Scientist: The target is a DUF3791 domain-containing protein from Bacteroidales.

Target sequence: MMTLTQKKQEFAVFCIESVAARMGVTGAEIYAELYRLGAVEPLLFDSYEVLHTQSKERIVDEVMQVMREWKEREQHGRS

Starting minibinder: PSEEELREGLRVYRELEARIEELQELAKSDPEAAEEAEREIAELKARVIALFEELGMPEFAEAFRREEAQ

This is the structural model for those sequences.
Amino acid sequence: MMTLTQKKQEFAVFCIESVAARMGVTGAEIYAELYRLGAVEPLLFDSYEVLHTQSKERIVDEVMQVMREWKEREQHGRS
Amino acid sequence: PSEEELREGLRVYRELEARIEELQELAKSDPEAAEEAEREIAELKARVIALFEELGMPEFAEAFRREEAQ
């Protein structure tokens, strides 16, 4: 029986690979960006309960949208 | 990690996870095997932690480490 942690990790890997495939980039590039933004835990792990029941397309759309929003805030460097 | 490092690391991760799942099912279905299966599971989880540390993916390693403390 998989633990909640095992499920969250599989989900996170699935997200990384699926977003990379959609964007035509490597998984390493997606992980690096998520890591740089500090998003691995809050976006991938913490959202598991809500997102894992959604379709692949919905999940990818959501992850890409949040990454875009976080990059925007960072680039405008307000503080 | 590099593209090559991540690809290979995730391949190994999936192998380890498949073995863990197999052993978890064995432990559930075969009481005589359960104690040894749980020991092997603990070893494999430690290997997953080490793998993510080596890949430079500390969030993944930390999650498993916290689970082991429970």
């Amino acid at each position: 029986m998989m633990t909640l942690t095992q499920k969250k990790q599989e989900f996170a890997v699935f997200c990384i690979e699926s977003v990379a495939a959609r964007m035509g980039v490597t998984g390493a590039e997606i992980y690096a960006e998520l890591y740089r933004l500090g998003a691995v835990e809050p976006l991938l792990f913490d959202s598991y309960e809500v997102l894992h029941t959604q379709s692949k397309e919905r999940i990818v759309d959501e992850v890409m949208q949040v990454m875009r929003e976080w990059k925007e805030r960072e680039q405008h460097g307000r503080s | 990690p590099s593209e090559e490092e991540l690809r290979e690391g995730l391949r190994v991760y999936r192998e380890l996870e498949a073995r863990i799942e197999e052993l978890q099912e064995l432990a559930k279905s075969d009481p005589e095997a359960a104690e040894e299966a749980e020991r092997e599971i603990a070893e494999l989880k430690a290997r997953v932690i080490a793998l993510f540390e080596e890949l430079g993916m500390p969030e993944f390693a930390e999650a498993f480490r916290r689970e082991e403390a429970q």

All structures and outcomes here are computed predictions, with no experiment to confirm them.

How does a mutant with E to D at position 17 and K to S at position 45 fare?

Colleague: It scores far below the starting design, which remains the working design. Binder E17, on helix 1, rests against target Q6 near the like charge of target E10, while binder K45, on helix 2, grazes target T3. Aspartate keeps that negative charge, but the mutant cannot be placed reliably on the target, so the cause is unclear.

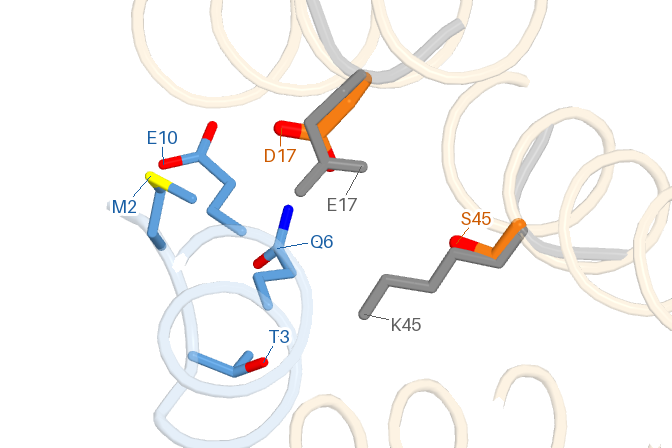
E to D at position 17 and K to S at position 45 are overlaid on the earlier pose, with old side chains gray, new ones orange and target M2, T3, Q6 and E10 blue. Here and below, any dashes link polar atoms that lie close in one sampled model; the description keeps to bonds found in a majority of the models.

Scientist: What about E to I at position 21, A to M at position 63 and F to I at position 64?

Colleague: This mutant scores far above the start and becomes the working design. On helix 3, A63 hardly reaches the target, whereas the long, flexible methionine lies across target T5, K8, Q9 and F45. Binder I64 keeps only target Q9 among the old ring's partners. On helix 1, I21 still meets target M2 but removes a negative charge near target E10. Fuller packing and less repulsion may both contribute.

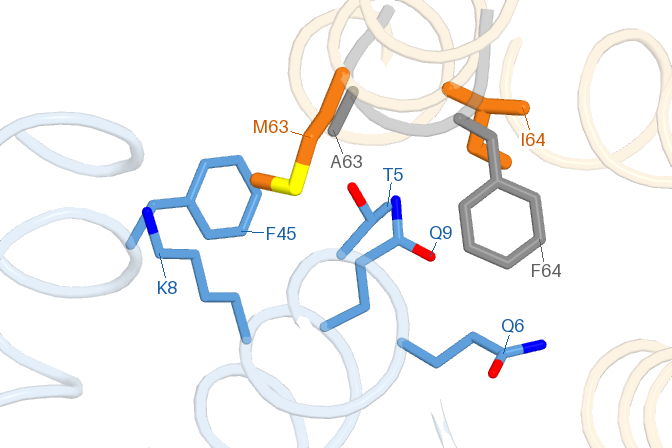
A to M at position 63 and F to I at position 64 appear with target T5, Q6, K8, Q9 and F45.

Scientist: And L to F at position 6 with E to P at position 59?

Colleague: The pair scores above the working design and is carried forward. Binder F6, on helix 1, keeps leucine's contacts with target G27 and A28, and its larger ring adds I16 and Y31. Binder P59 gives up glutamate's hydrogen bond to target Y31 and contact with F45, but stays against Y35, V40 and E41. Proline may suit this spot in the first turn of helix 3.

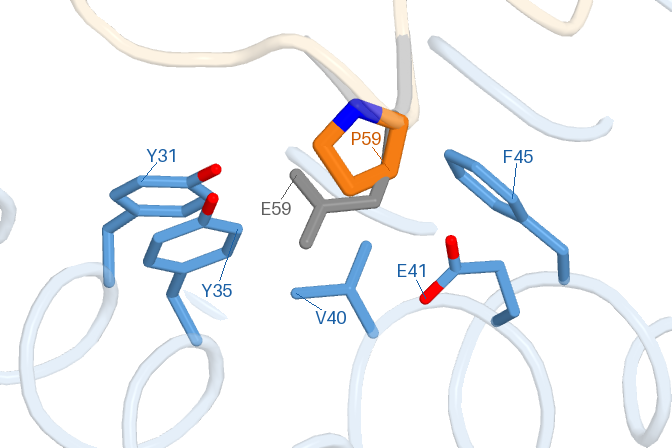
E to P at position 59 is shown with target Y31, Y35, V40, E41 and F45.

Scientist: What comes of E to V at position 25, G to N at position 56 and P to I at position 59?

Colleague: They score below the working design. Binder I59 adds contact with target F45, but V25 on helix 1 loses a hydrogen bond to the backbone of target M1, and loop residue 56 loses its backbone bond to target Y31. Those losses may outweigh the extra packing.

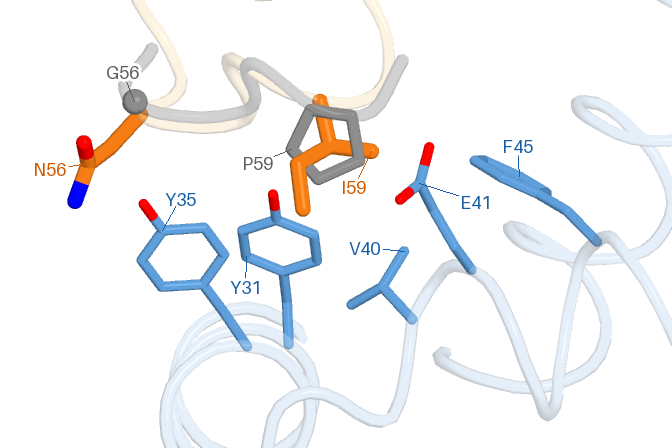
P to I at position 59 and G to N at position 56 appear with target Y31, Y35, V40, E41 and F45.

Scientist: How about Y to F at position 13, E to N at position 17 and I to D at position 21?

Colleague: This helix 1 mutant scores above the working design and replaces it. Binder F13 trades a hydrogen bond to target Q9 for packing against Q9, E10 and V13. The neutral amide of binder N17 removes the repulsion with target E10 and hydrogen bonds to it and Q6. Where isoleucine only packed, binder D21 bonds to the backbone of target M1 and M2. Better polar pairing is a plausible reason, though no mutation is isolated.

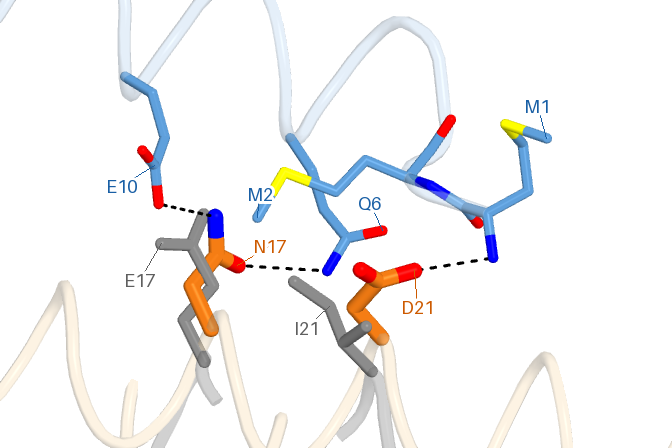
E to N at position 17 and I to D at position 21 appear with target M1, M2, Q6 and E10.

Scientist: What happens with E to F at position 3, F to H at position 13 and P to K at position 58?

Colleague: The score falls far below the working design's. Binder E3, early in helix 1, touches target T26, but F3 spreads over target V13, I16, E17, G27, A28 and Y31, and the binder shifts. Binder H13 bonds to target Q9 but leaves V13, and binder K58, on helix 3, loses proline's contact with target Y35. The new ring may compete with binder F6, which comes off target G27 and A28.

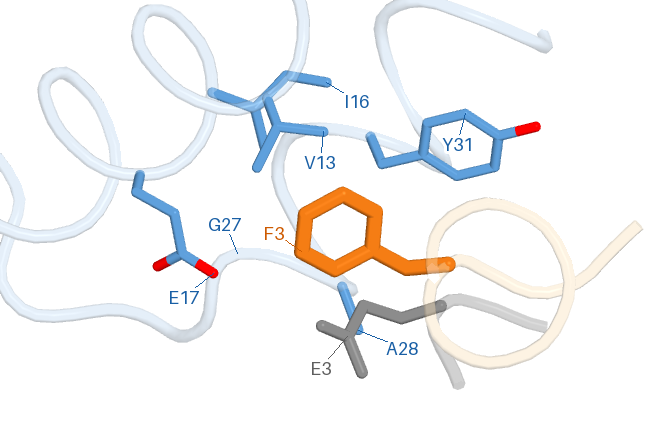
E to F at position 3 is shown with target V13, I16, E17, G27, A28 and Y31, the old binder overlaid on the new pose.

Scientist: And R to L at position 14 with N to Y at position 17?

Colleague: That mutant scores below the working design. Binder L14, on helix 1, cannot keep arginine's salt bridge to target E17. The bulky binder Y17 bonds to target Q9 instead of Q6 and E10, and binder Q24 loses its bonds to target M1 and Q6. The disrupted polar network may be the cost.

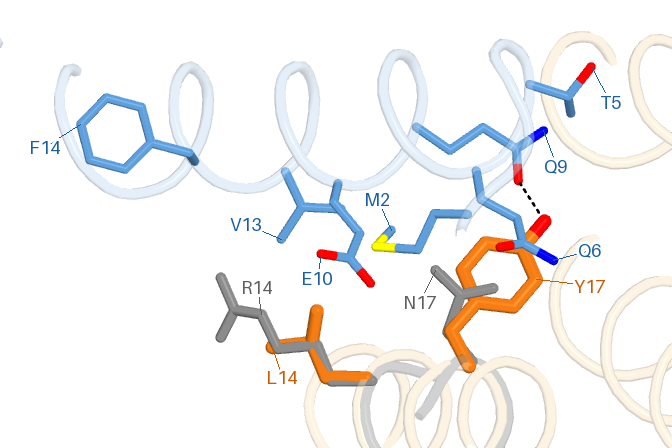
N to Y at position 17 and R to L at position 14 appear with target residues including Q6, Q9 and E10.

Scientist: What about F to M at position 13, F to R at position 60 and M to L at position 63?

Colleague: Together they score far below the working design, with no dependable placement on the target. Binder F60, on helix 3, normally nestles among target Q9, A12, Y31, V40 and F45. Burying arginine's charge in that largely nonpolar site is probably costly, though the packing of binder F13 and M63 is also at stake.

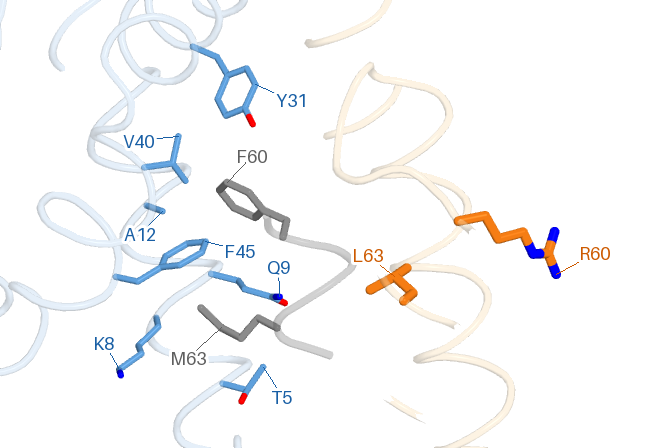
F to R at position 60 and M to L at position 63 are overlaid on the earlier pose beside target Q9, A12, Y31, V40 and F45.

Scientist: How do I to F at position 64 and R to S at position 66 compare?

Colleague: This helix 3 pair scores far below the working design. The restored ring reaches target T5 and Q6 as well as Q9, but binder M63 loses its contact with Q9. Binder S66 gives up only a glancing touch on target E41. Crowding by the ring is one possible reading.

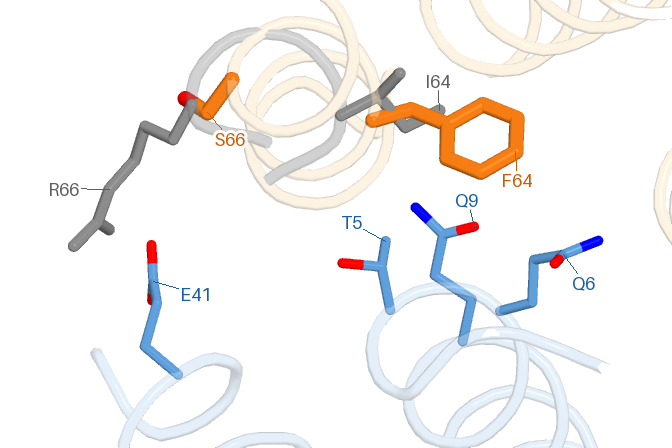
I to F at position 64 and R to S at position 66 appear with target T5, Q6, Q9 and E41.

Scientist: And I to L at position 20 with M to F at position 57?

Colleague: They score far below the working design. Binder residue 20, on helix 1, still skims target Q6, and loop residue 57 still leans on target Y31. Binder N17 loses touch with target M2, but the contacts do not explain so large a drop.

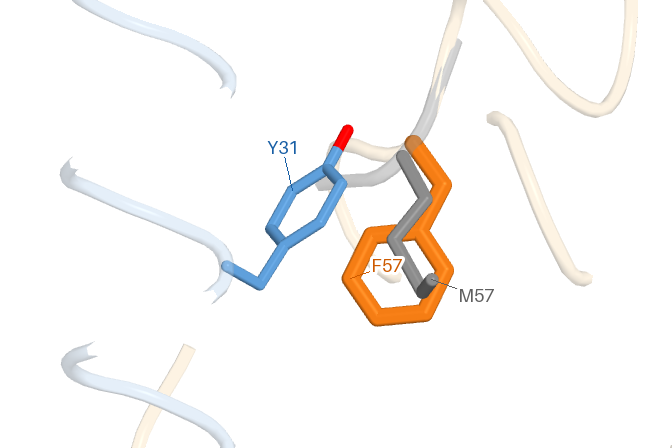
M to F at position 57 is shown beside target Y31.

Scientist: What comes of E to A at position 3, R to V at position 14 and E to M at position 67?

Colleague: The mutant scores about level with the working design, which stays. Binder A3 still meets target T26. Binder V14 loses the salt bridge to target E17, and M67, on helix 3, loses hydrogen bonds to target T3 and T5. Those links seem dispensable, unless other changes compensate.

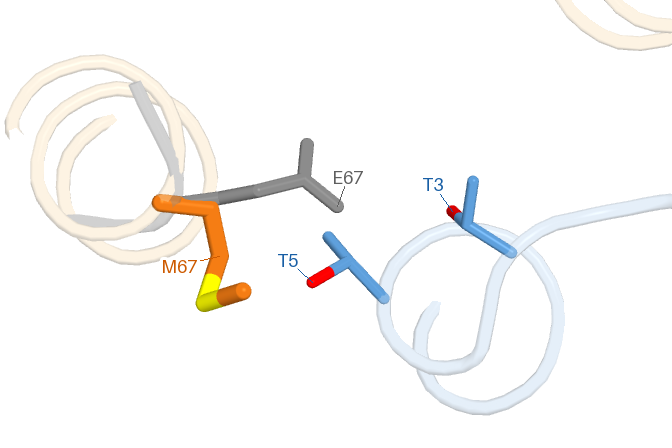
E to M at position 67 is shown with target T3 and T5.

Scientist: How about F to L at position 6 and N to K at position 17?

Colleague: Their score is far below the working design's. Binder K17 forms a salt bridge with target E10, but asparagine's bond to target Q6 disappears. The smaller binder L6 misses target Y31, and binder F13 comes away from target Q9, E10 and V13. Charge pairing apparently cannot repay these losses.

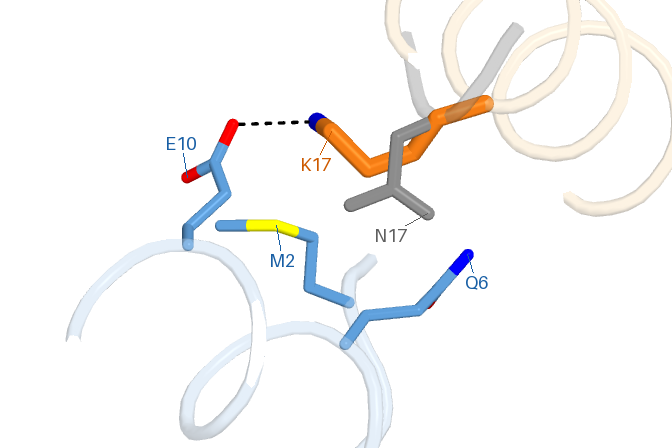
N to K at position 17 is shown with target M2, Q6 and E10.

Scientist: And F to L at position 6, N to R at position 17 and M to A at position 63?

Colleague: This also scores far below the working design. Binder R17 pairs with target E10 but leaves M2 and Q6. Binder L6 again misses target Y31, and A63 is too short to replace methionine's packing. Both mutants with a positive residue 17 also carry L6, so the charge alone cannot be blamed.

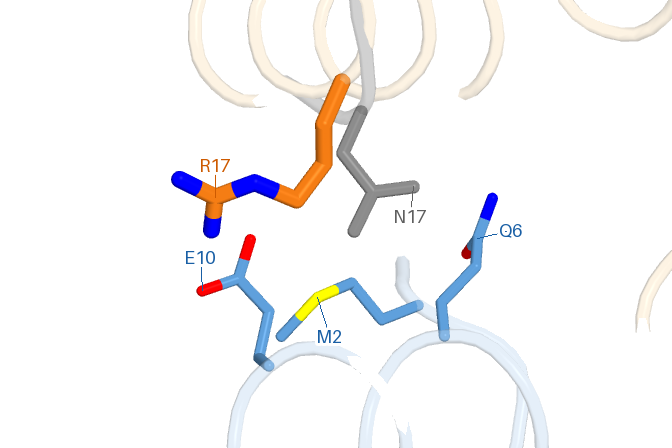
N to R at position 17 is shown with target M2, Q6 and E10.

Scientist: What happens with E to D at position 25 and R to H at position 66?

Colleague: The score is essentially unchanged, and neither is kept. Binder D25, though shorter, still bonds to the backbone of target M1, and binder H66 loses only a marginal contact with target E41. That tolerance at 66 suggests the ring at 64 accounts for the drop in the mutant carrying S66.

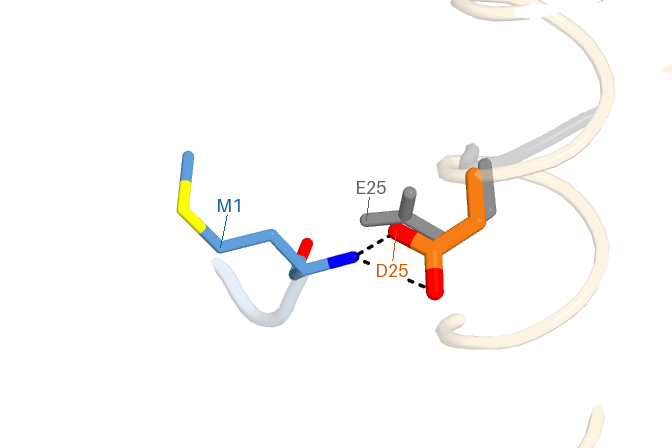
E to D at position 25 is shown beside target M1.

Scientist: What about F to Y at position 60 with E to N at position 67?

Colleague: The pair scores far below the working design. Binder Y60 keeps its backbone bond to target Q9 but leaves A12, Y31 and V40, touching V13 instead. Binder N67 loses the bonds to target T3 and T5. Since the mutant with M67 tolerates that loss, the likelier culprit is tyrosine's hydroxyl in a nonpolar pocket.

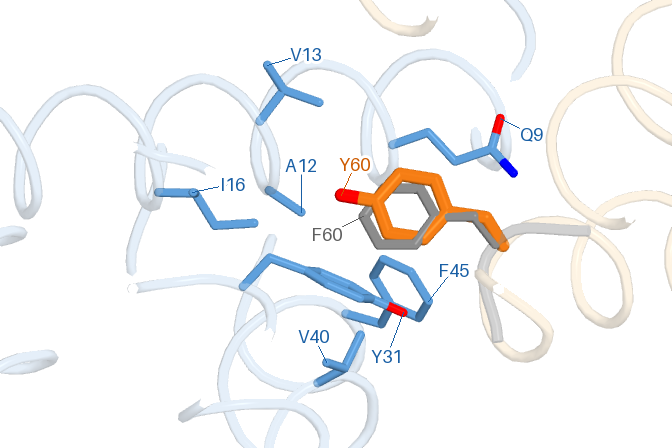
F to Y at position 60 is shown with target Q9, A12, V13, Y31, V40 and F45.

Scientist: And M to T at position 57, M to H at position 63 and R to Y at position 66?

Colleague: That mutant scores far below the working design and has no reliable predicted arrangement. Binder M57 normally covers target Y31, and binder M63 spans target T5, K8, Q9 and F45. More polar, less flexible replacements may fit those surfaces poorly.

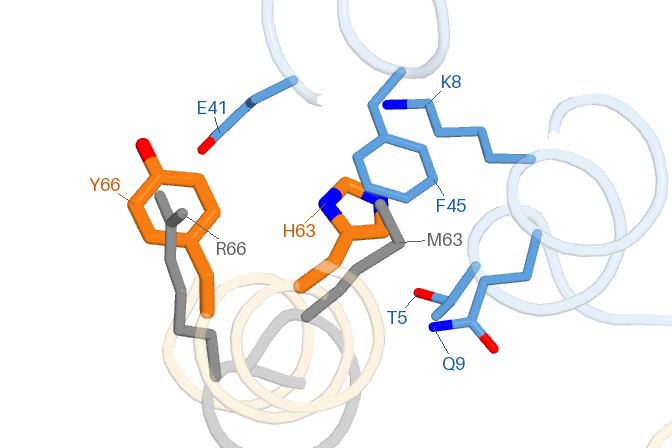
M to H at position 63 and R to Y at position 66 are overlaid on the earlier pose beside target T5, K8, Q9, E41 and F45.

Scientist: Which design is best overall?

Colleague: The working design, which has acquired F6, F13, N17, D21, P59, M63 and I64. It scores far above the start, and its interface is predicted with confidence.

Final sequence: PSEEEFREGLRVFRELNARIDELQELAKSDPEAAEEAEREIAELKARVIALFEELGMPPFAEMIRREEAQ

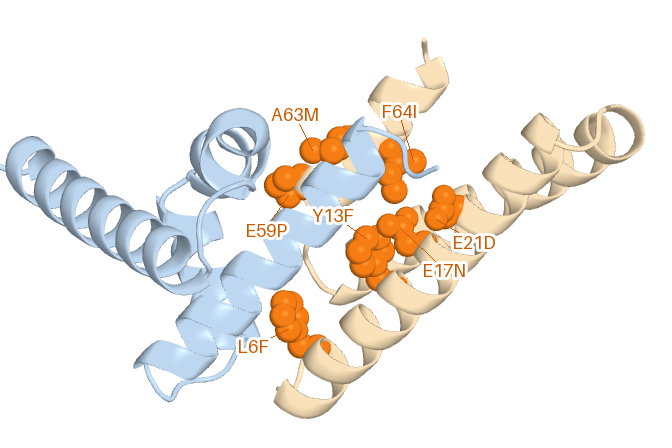
The final complex shows the target in pale blue and the binder in pale orange, with side chains that differ from the start as orange spheres.

Scientist: What does this target want from a binder?

Colleague: The mutations come in groups, so individual preferences are inferences. The predictions favor a nonpolar core, with phenylalanine at binder position 60 among target A12, Y31, V40 and F45, methionines at 57 and 63, proline at 59 and a compact isoleucine at 64. On helix 1, they favor phenylalanines at 6 and 13, facing target Y31 and V13 respectively. Near the target's N terminus they favor small hydrogen-bonding side chains: asparagine at 17 for target Q6 and E10, and aspartate at 21 for the backbone of target M1 and M2.

Binder positions 14, 66 and 67 look more forgiving. The predictions disfavor charge or a hydroxyl at 60, aromatic rings at 3 or 64, short or polar residues at 63, and bulk or charge at 17.